Side-chain changes in a minibinder against a cupin domain-containing protein

The starting design was a 64-residue, three-helix minibinder, modelled against a largely loop-built surface of a cupin domain-containing protein from Pseudomonadota. All structures and effects described here were predicted, and none was measured.

Target sequence: MLVTRRRVVTAHKNNRAIVASDVELPMETIPGVKGFTICDMWAAADIQLPDDGELREYPWFFPPVGGFRCTHLVLDANTEANHEELQPGEDDGKPSALSEMTDKPGMHRSATVDAGYIVSGSVVCELDDGETMTLHAGDTFIQGGTIHAWSNPFDEPCHIFAVSVGAKHALVEGH

Starting binder sequence: SEEELDELFKVYKKFMKEYRKKNPKLPSPNKLFDLFIEYALKELPDFPDAFLEKNARNIVMFFI

Computed backbone of the complex, before any changes:
């Protein structure tokens, strides 16, 4: 059965507020990933208002500075962190591009500030040096471009709504 | 389909193996996407461009 999320967009037509779209969006799997599904709900960059409510996206998942993307994520019950990254050459002992940074070896981060909310269930977030936090339904998180991994060791699925805003990030290559 | 997603993931693994041989550092996530989508369009010319673009975006997002 296809799981969906309703997305409603308001915008302007002849300077009047309207419902520009009201649709059901599918939750989709990510190739090569177990226990993780995503709904890509909206994205925008170079935002000007009023607008017509049409999706004017950028090509990448991660927004440019000042752009945003909002998503709904589901981690299945008993989902381990997907730390096994398929980066050819890792077996030769060379670190990833992020791990070549002197202060945070082996870490992966995005050039975004993420604001999120746990809709239901619970999730564990792992940061640096084995530091973890557990979030429950009703909790809000702000991630300031920090490395992290999500896992759900609990017996119920975790639903997360998040908005990522593109930012300059001195610790992320090319940002 | 699940089969199409598996095929794209196999292409991603091939791309990353080849890229790492030539490049000691990974580029930014967005640059990596630009390189991967170009590679995927050549390797899977019979797949719809929209399918490749959407799923390549998600692969790069997750595996960086």
């Amino acid at each position: 059965m296809l799981v969906t999320r309703r997305r409603v967009v308001t915008a302007h037509k002849n300077n009047r507020a309207i419902v520009a779209s009201d649709v059901e969006l599918p939750m989709e799997t990510i190739p090569g990933v177990k226990g993780f599904t995503i709904c890509d709900m909206w994205a925008a960059a170079d935002i000007q208002l009023p607008d017509d409510g049409e999706l004017r996206e950028y090509p990448w998942f991660f927004p440019p500075v000042g752009g945003f993307r909002c998503t709904h994520l589901v981690l299945d019950a008993n989902t381990e962190a997907n730390h096994e990254e398929l980066q050819p050459g890792e077996d030769d002992g060379k670190p990833s591009a992020l791990s070549e940074m002197t202060d945070k070896p082996g870490m992966h981060r995005s050039a975004t500030v993420d604001a999120g909310y746990i809709v239901s269930g619970s999730v564990v977030c792992e940061l640096d040096d084995g530091e973890t936090m557990t979030l429950h339904a009703g909790d809000t998180f702000i991630q300031g471009g920090t490395i992290h991994a999500w896992s759900n060791p609990f017996d119920e699925p975790c639903h997360i709504f998040a908005v990522s805003v593109g930012a300059k990030h001195a610790l992320v290559e090319g940002h | 389909s699940e089969e199409e997603l598996d095929e794209l993931f196999k292409v991603y693994k091939k791309f990353m193996k080849e890229y790492r041989k030539k490049n000691p550092k990974l580029p930014s996530p967005n640059k990596l996407f630009d390189l991967f989508i170009e590679y995927a369009l050549k390797e899977l010319p019979d797949f719809p461009d929209a399918f490749l673009e959407k799923n390549a975006r998600n692969i790069v997002m997750f595996f960086i």

The binder rested on two stretches of the target. Helix 1 and much of helix 3 covered the target's Ile30 to Val33, while helix 2, together with Arg57 and Met61 of helix 3, met the aromatic stretch from the target's Pro59 to Phe62. Both chains had a phenylalanine numbered 62. Each trial altered the best design so far and was compared with it.

Trial 1 made the change N30H, and predicted affinity was much lower. The binder's Asn30 had lain against the target's Trp60 and hydrogen-bonded to the backbone of the target's Phe62. With histidine, the binder could not be placed reliably, suggesting that a ring fits poorly where the small amide had approached the target's main chain.

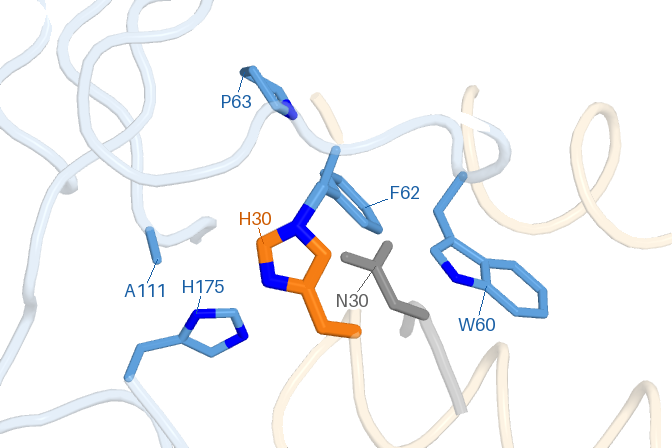
N30H near the target's Trp60 and Phe62, with the old side chain gray, the new one orange and target residues blue. The close-ups each come from a single predicted structure, whose polar contacts are dashed; a bond that most other predictions lack is treated as absent in the text.

In trial 2, M16F/N30F was strongly disfavored by the calculation. The binder's Met16 had made no lasting contact, whereas phenylalanine at position 30 removed the hydrogen-bonding amide, and no dependable binding arrangement emerged. The resemblance to trial 1 pointed to position 30, although a cost from M16F could not be excluded.

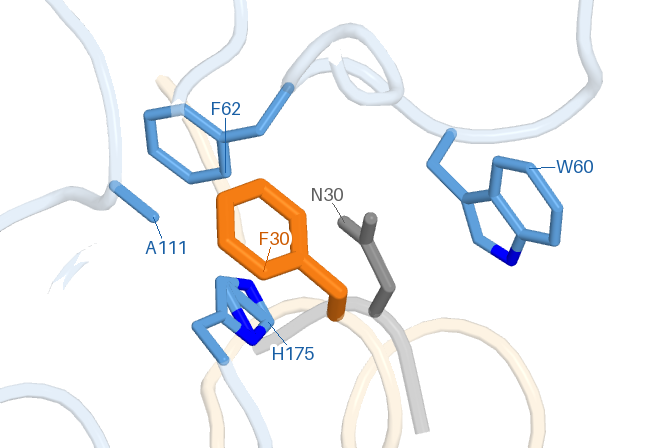
N30F superimposed on the earlier design's pose, beside the target's Trp60, Phe62 and Ala111.

Trial 3, R20Y/M61L, was predicted to diminish binding. The binder's Arg20 had no steady partner, while its Met61 had rested on the target's Phe61 and Phe62. The variant's position on the target was uncertain, so its contacts could not show which change was responsible.

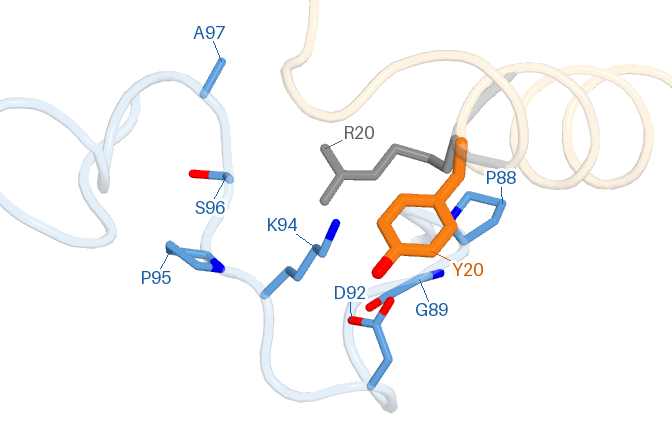
R20Y superimposed on the earlier design's pose, near the target's Pro88, Lys94 and Ala97.

Trial 4 introduced S28E/F33Y, and predicted affinity was higher. The binder's Ser28 had only grazed the target's Glu173 and His175, but the longer glutamate lay against His175 and hydrogen-bonded to it. Tyrosine at position 33 preserved the ring contacts with the target's Pro59 and Trp60. The new hydrogen bond was a plausible source of the gain, though neither change was tested alone. Both were carried forward.

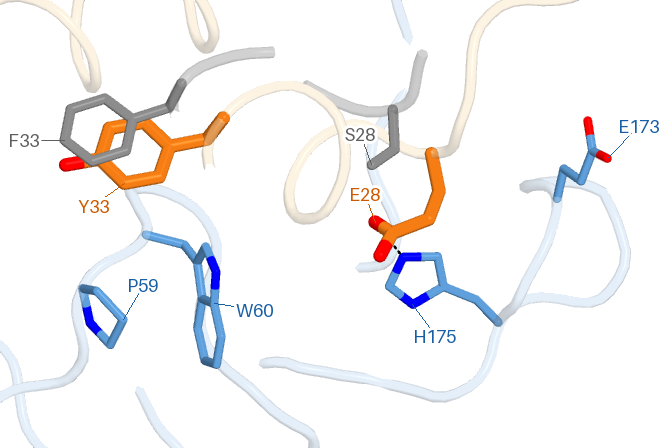
S28E/F33Y with the target's Pro59, Trp60, Glu173 and His175.

The calculation disfavored D34T/F62V in trial 5. The binder's Asp34 had hydrogen-bonded to the target's Trp60, and the binder's Phe62 had nestled among the target's Ile30, Val33, Phe36 and Asn82. No trustworthy placement was found for the variant. Threonine lacks the carboxylate and valine covers much less surface than a phenyl ring, so either loss could have mattered.

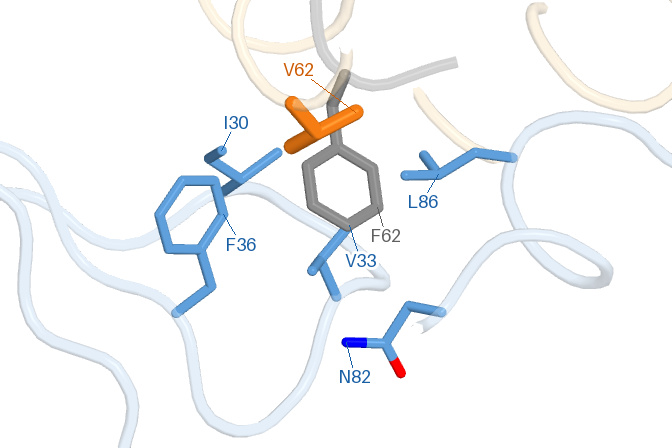
F62V among the target's Ile30, Val33, Phe36 and Asn82.

With K54D/F63V in trial 6, predicted affinity was far lower. The binder's Lys54 had formed a salt bridge with the target's Glu28, and its Phe63 had leaned on the target's Val33 and Leu86. The variant had no well-defined position. Putting an acid opposite an acid and shrinking a hydrophobic side chain may both have contributed.

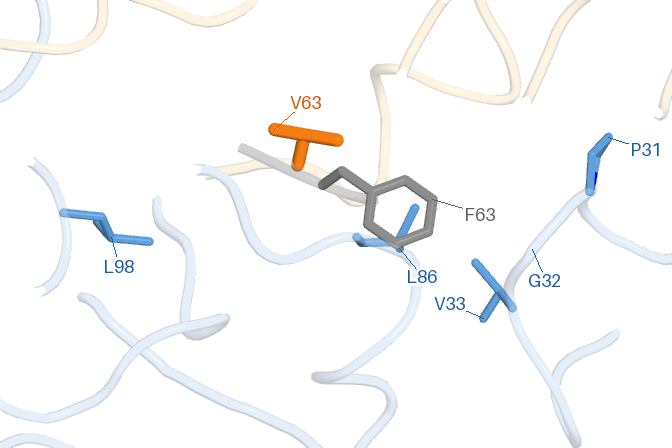
F63V near the target's Pro31, Val33 and Leu86.

Trial 7, R20K, left predicted affinity about the same. In the best design so far, Arg20 touched the target's Glu100; lysine found no regular partner, and the binder's Phe63 also lost contact with the target's Leu86. Neither contact appeared to be worth much, and the change was not kept.

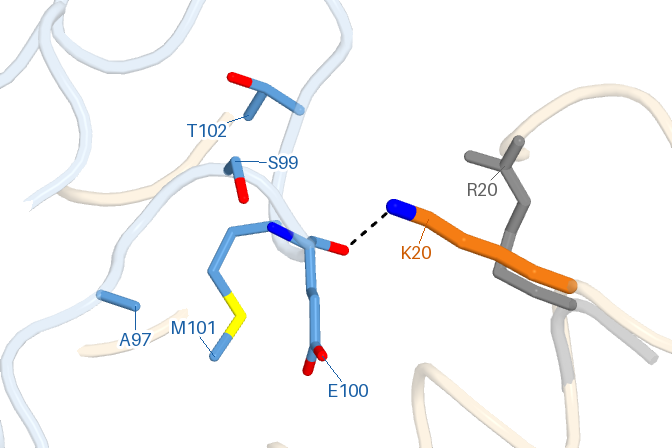
R20K beside the target's Ala97, Glu100 and Met101.

In trial 8, L5K was predicted to boost binding greatly. The binder's Leu5 had touched only the target's Pro31. Lysine kept that contact, added hydrogen bonds to the backbone and side chain of the target's Thr29, and formed a salt bridge with the target's Glu28. The binder's Glu2 also engaged Thr29, and its Phe9 reached the target's Leu98. Lysine probably suited the site because its hydrocarbon stem can cover a proline while its amine reaches polar groups beyond. This variant became the best design so far.

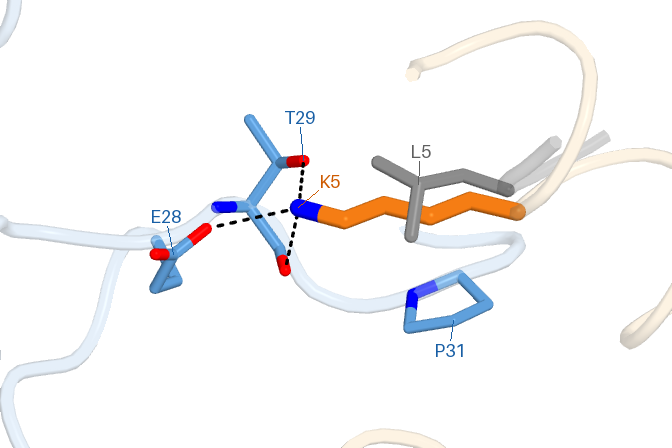
L5K with the target's Glu28, Thr29 and Pro31.

Trial 9 combined N58Y/I64S and was favored by the calculation. The binder's Asn58 had met only the target's Ile30, whereas tyrosine spread across Ile30, Ile38, Asp40 and Phe61, linking the two stretches of target surface. At the binder's end, Ser64 gave up isoleucine's contact with the target's Phe62 and made a backbone hydrogen bond to the target's His108. The salt bridge from the binder's Lys5 was lost. The wider reach of tyrosine seemed the likelier benefit, but the trial did not separate the changes, and both were retained.

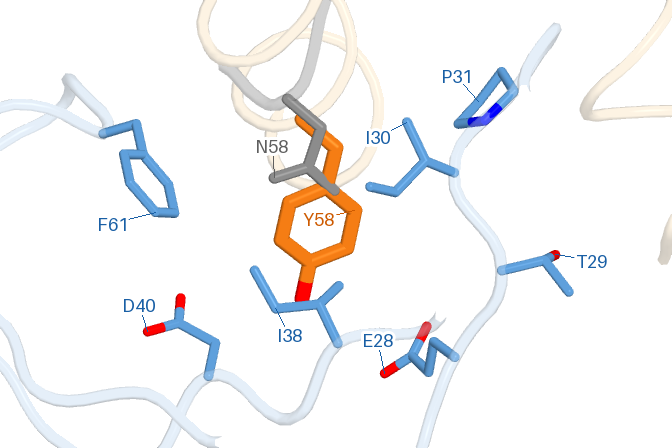
N58Y amid the target's Ile30, Ile38, Asp40 and Phe61.

R57Q/F63H, in trial 10, made no appreciable difference to predicted affinity. Like arginine, the binder's Gln57 hydrogen-bonded to the backbone of the target's Pro59 and lay along Trp60 and Phe61, but without bringing a positive charge near the target's Arg69. The binder's His63 stayed on the target's Val33 and added a hydrogen bond to the backbone of Pro31. Meanwhile, the binder's Lys54 traded the target's Glu28 for Asp40 and Glu57. Gains and losses may have balanced, and the pair was not adopted.

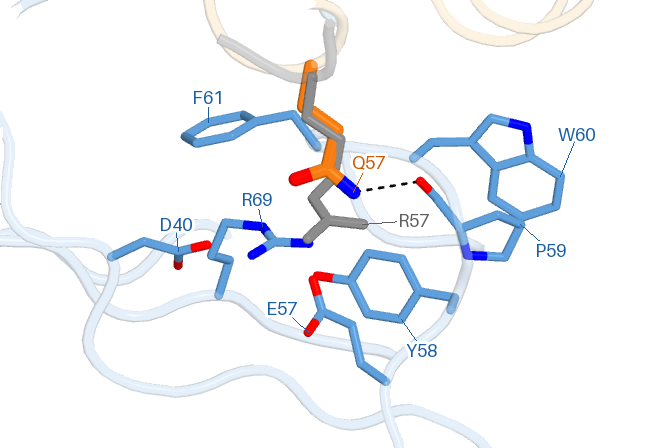
R57Q near the target's Pro59, Trp60, Phe61 and Arg69.

Trial 11 tested F9E, and predicted binding was essentially unchanged. Glutamate maintained phenylalanine's contacts with the target's Pro31 and Gly32 and hydrogen-bonded to Gln87, but also came near the target's similarly charged Glu84. An aromatic ring thus seemed dispensable here, although the best design so far kept Phe9.

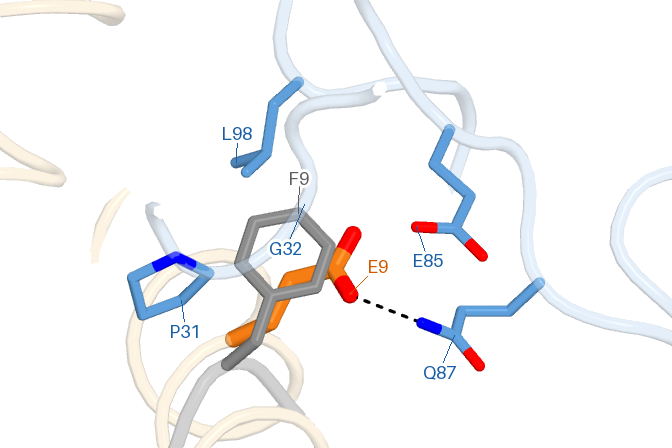
F9E with the target's Pro31, Gly32 and Gln87.

Trial 12, K5R/Y33H, gave lower predicted affinity. Arginine reproduced lysine's contacts with the target's Thr29 and Pro31, but the binder's Glu2 no longer engaged Thr29. Histidine at position 33 touched the target's Trp60 and lost Pro59, which tyrosine had also covered. Either the smaller ring or the disturbance around Thr29 could have accounted for the decline.

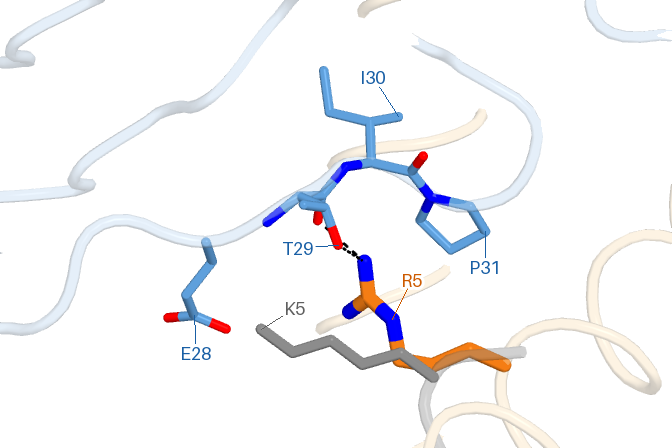
K5R beside the target's Glu28, Thr29 and Pro31.

In trial 13, R20W was neutral in the calculation. The binder's Arg20 had by now settled against the target's Met101, while tryptophan merely skimmed the target's Pro88, Gly89, Lys94 and Ala97. The large ring apparently found nowhere to bury itself, and arginine stayed.

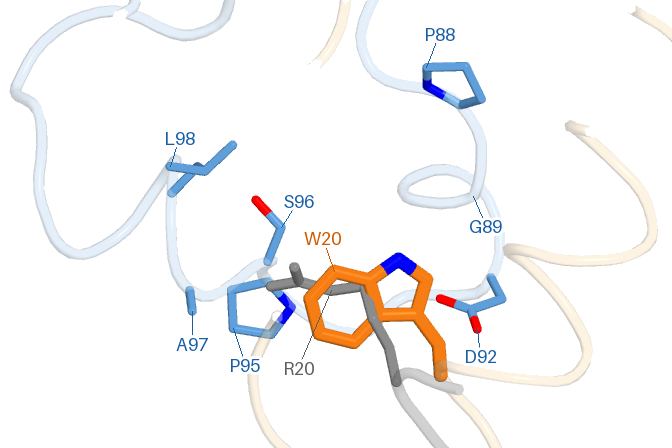
R20W near the target's Pro88, Gly89 and Ala97.

K54Y was predicted to diminish binding in trial 14. The binder's Lys54 had lain against the target's Glu28 in a salt bridge, whereas tyrosine made only glancing contact with Glu28 and Asp40. The binder's Lys5 regained a salt bridge to that glutamate, but contacts from its Arg57, Phe62 and Ser64 were lost. The result suggested that this acidic patch prefers a positive charge at position 54, in keeping with trial 6.

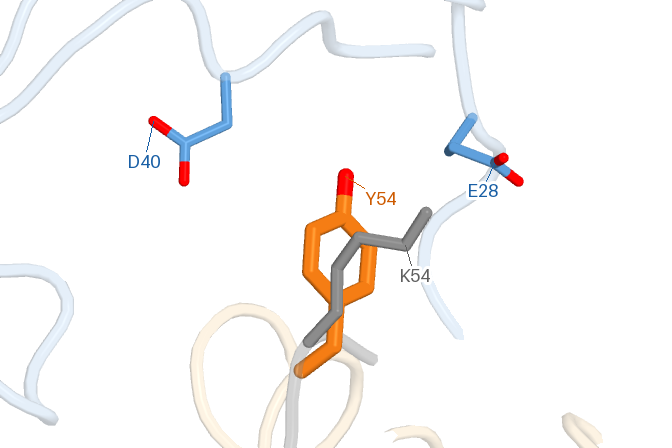
K54Y with the target's Glu28 and Asp40.

Trial 15 made the change Y58T, which the calculation strongly disfavored. Of tyrosine's partners on the target, threonine retained Ile30 but lost Ile38, Asp40 and Phe61, and the binder sat differently. This single change supported a role for the binder's Tyr58 as an anchor. Since the similarly small asparagine had been workable earlier, threonine's branched shape, which suits helices poorly, may have added to the cost.

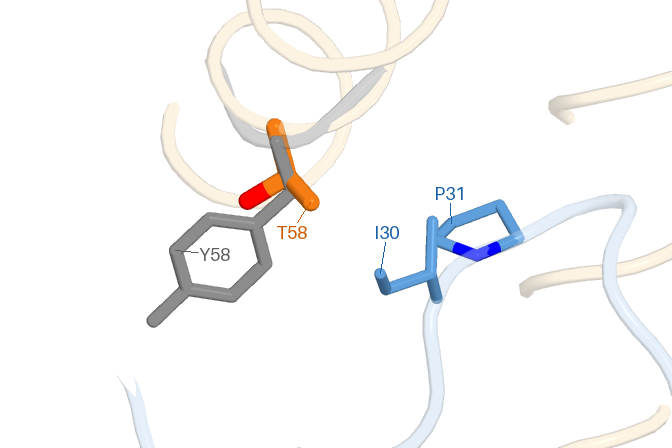
Y58T near the target's Ile30 and Pro31, with the earlier binder superimposed on the variant's pose.

For P29Q/M61L in trial 16, predicted affinity held roughly level. The binder's Gln29 remained against the target's Phe62 and added a hydrogen bond to the backbone of Arg109. The binder's Leu61 covered the target's Phe61 and Phe62 as methionine had, and gained a backbone hydrogen bond to the target's His108 as the binder's Ser64 lost its own. Leucine was therefore tolerated in this setting, but neither change was carried forward.

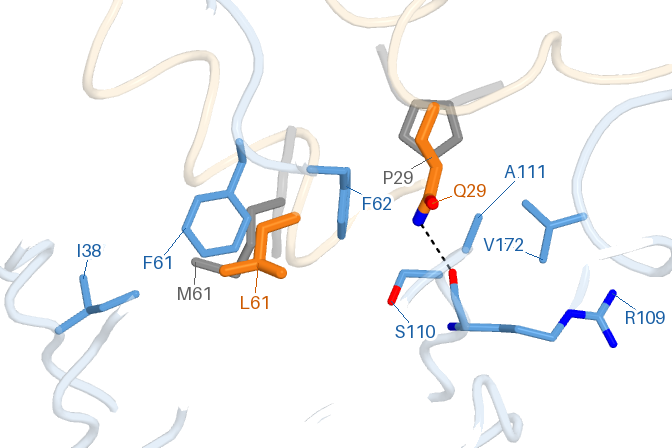
P29Q/M61L with the target's Phe61, Phe62 and Arg109.

Trial 17, R20Y/K25Y, had little effect on predicted binding. Binder position 20 exchanged contact with the target's Met101 for Leu98, and position 25 had no consistent partner as either lysine or tyrosine. The pair was set aside. Both changes from trial 3 had now been tolerated separately, so that earlier loss may have depended on their combination or on the starting interface.

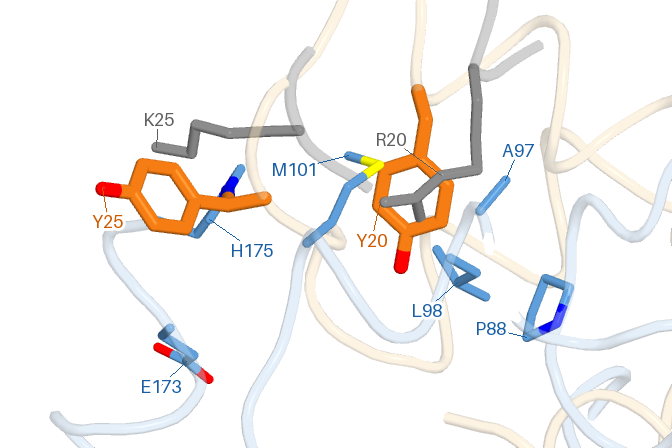
R20Y/K25Y with the target's Leu98, Met101, Glu173 and His175.

In trial 18, Y33L/R57Q lowered predicted affinity. The binder's Leu33 reached the target's Trp60 but not Pro59. Its Gln57 only brushed the target's Pro59, Trp60 and Phe61, without arginine's hydrogen bond to the backbone. Because glutamine had kept that bond alongside Tyr33 in trial 10, the ring at position 33 may help to support this part of the interface, although Y33L was not tested alone.

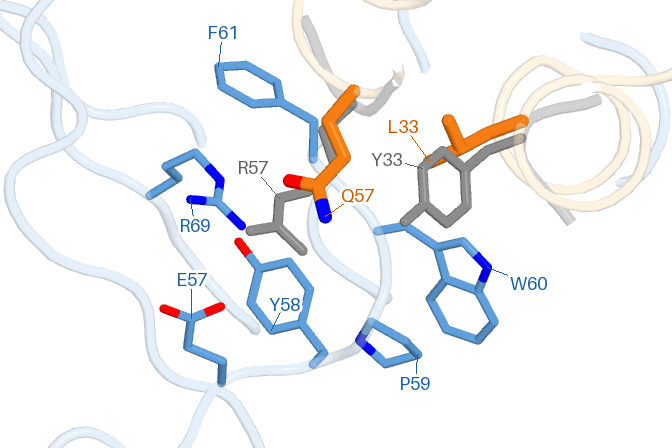
Y33L/R57Q beside the target's Pro59, Trp60 and Phe61.

Trial 19 introduced F62P and was disfavored by the calculation. The binder's Phe62 had filled the site lined by the target's Ile30, Val33, Phe36 and Asn82. The binder shifted, and proline instead met the target's Phe62, Leu98 and His108. New polar links from the binder's Arg57 and Tyr58 to the target's Asp40 evidently did not compensate. Loss of the aromatic ring was a likely cause, perhaps compounded by proline's tendency to distort a helix.

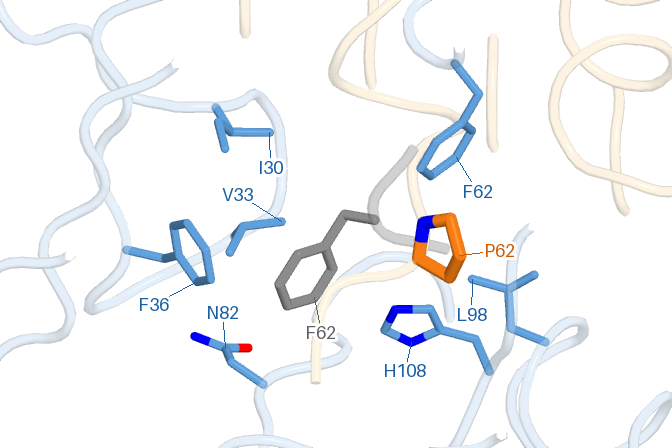
F62P with the target's Ile30, Val33, Phe36, Phe62, Leu98 and His108.

The best design overall was that of trial 9, which differed from the start by L5K/S28E/F33Y/N58Y/I64S. Its predicted affinity was much higher than that of the starting design, and its interface was modelled with confidence.

Final binder sequence: SEEEKDELFKVYKKFMKEYRKKNPKLPEPNKLYDLFIEYALKELPDFPDAFLEKNARYIVMFFS

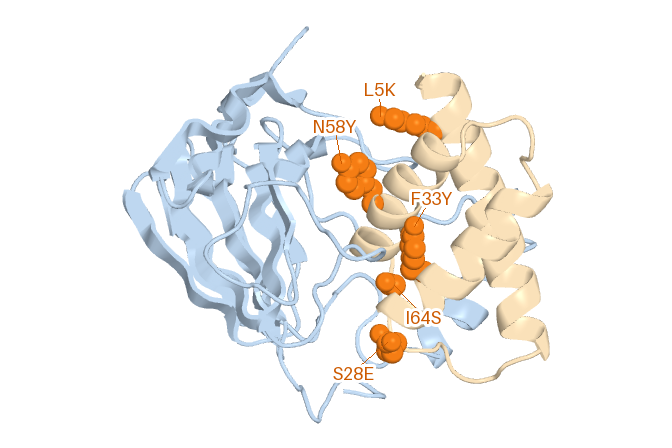
The final complex, with the target pale blue, the binder pale orange and the side chains that differ from the start as orange spheres.

Taken together, the predictions favored a binder with aromatic side chains at the centre of the interface: Tyr58 spanning the target's Ile30, Ile38, Asp40 and Phe61, and Phe62 against the target's Val33 and Phe36. Paired changes also suggested a preference for tyrosine or phenylalanine at binder position 33, over the target's Pro59 and Trp60. Around this centre, the calculation favored lysine at position 5 for hydrogen bonds to the target's Thr29, lysine at 54 facing the target's acidic residues, and a compact asparagine at 30 for the backbone of the target's Phe62. The binder's Glu28 and Ser64 came with predicted gains, but their separate worth was unresolved.

Binder positions 9, 20 and 25 accepted substitutions without predicted benefit, as did 29, 57, 61 and 63 in pairs that preserved their main contacts. The predictions argued against rings at position 30, against removing the positive charge at 54, and against small side chains in place of the aromatic residues at 58 and 62.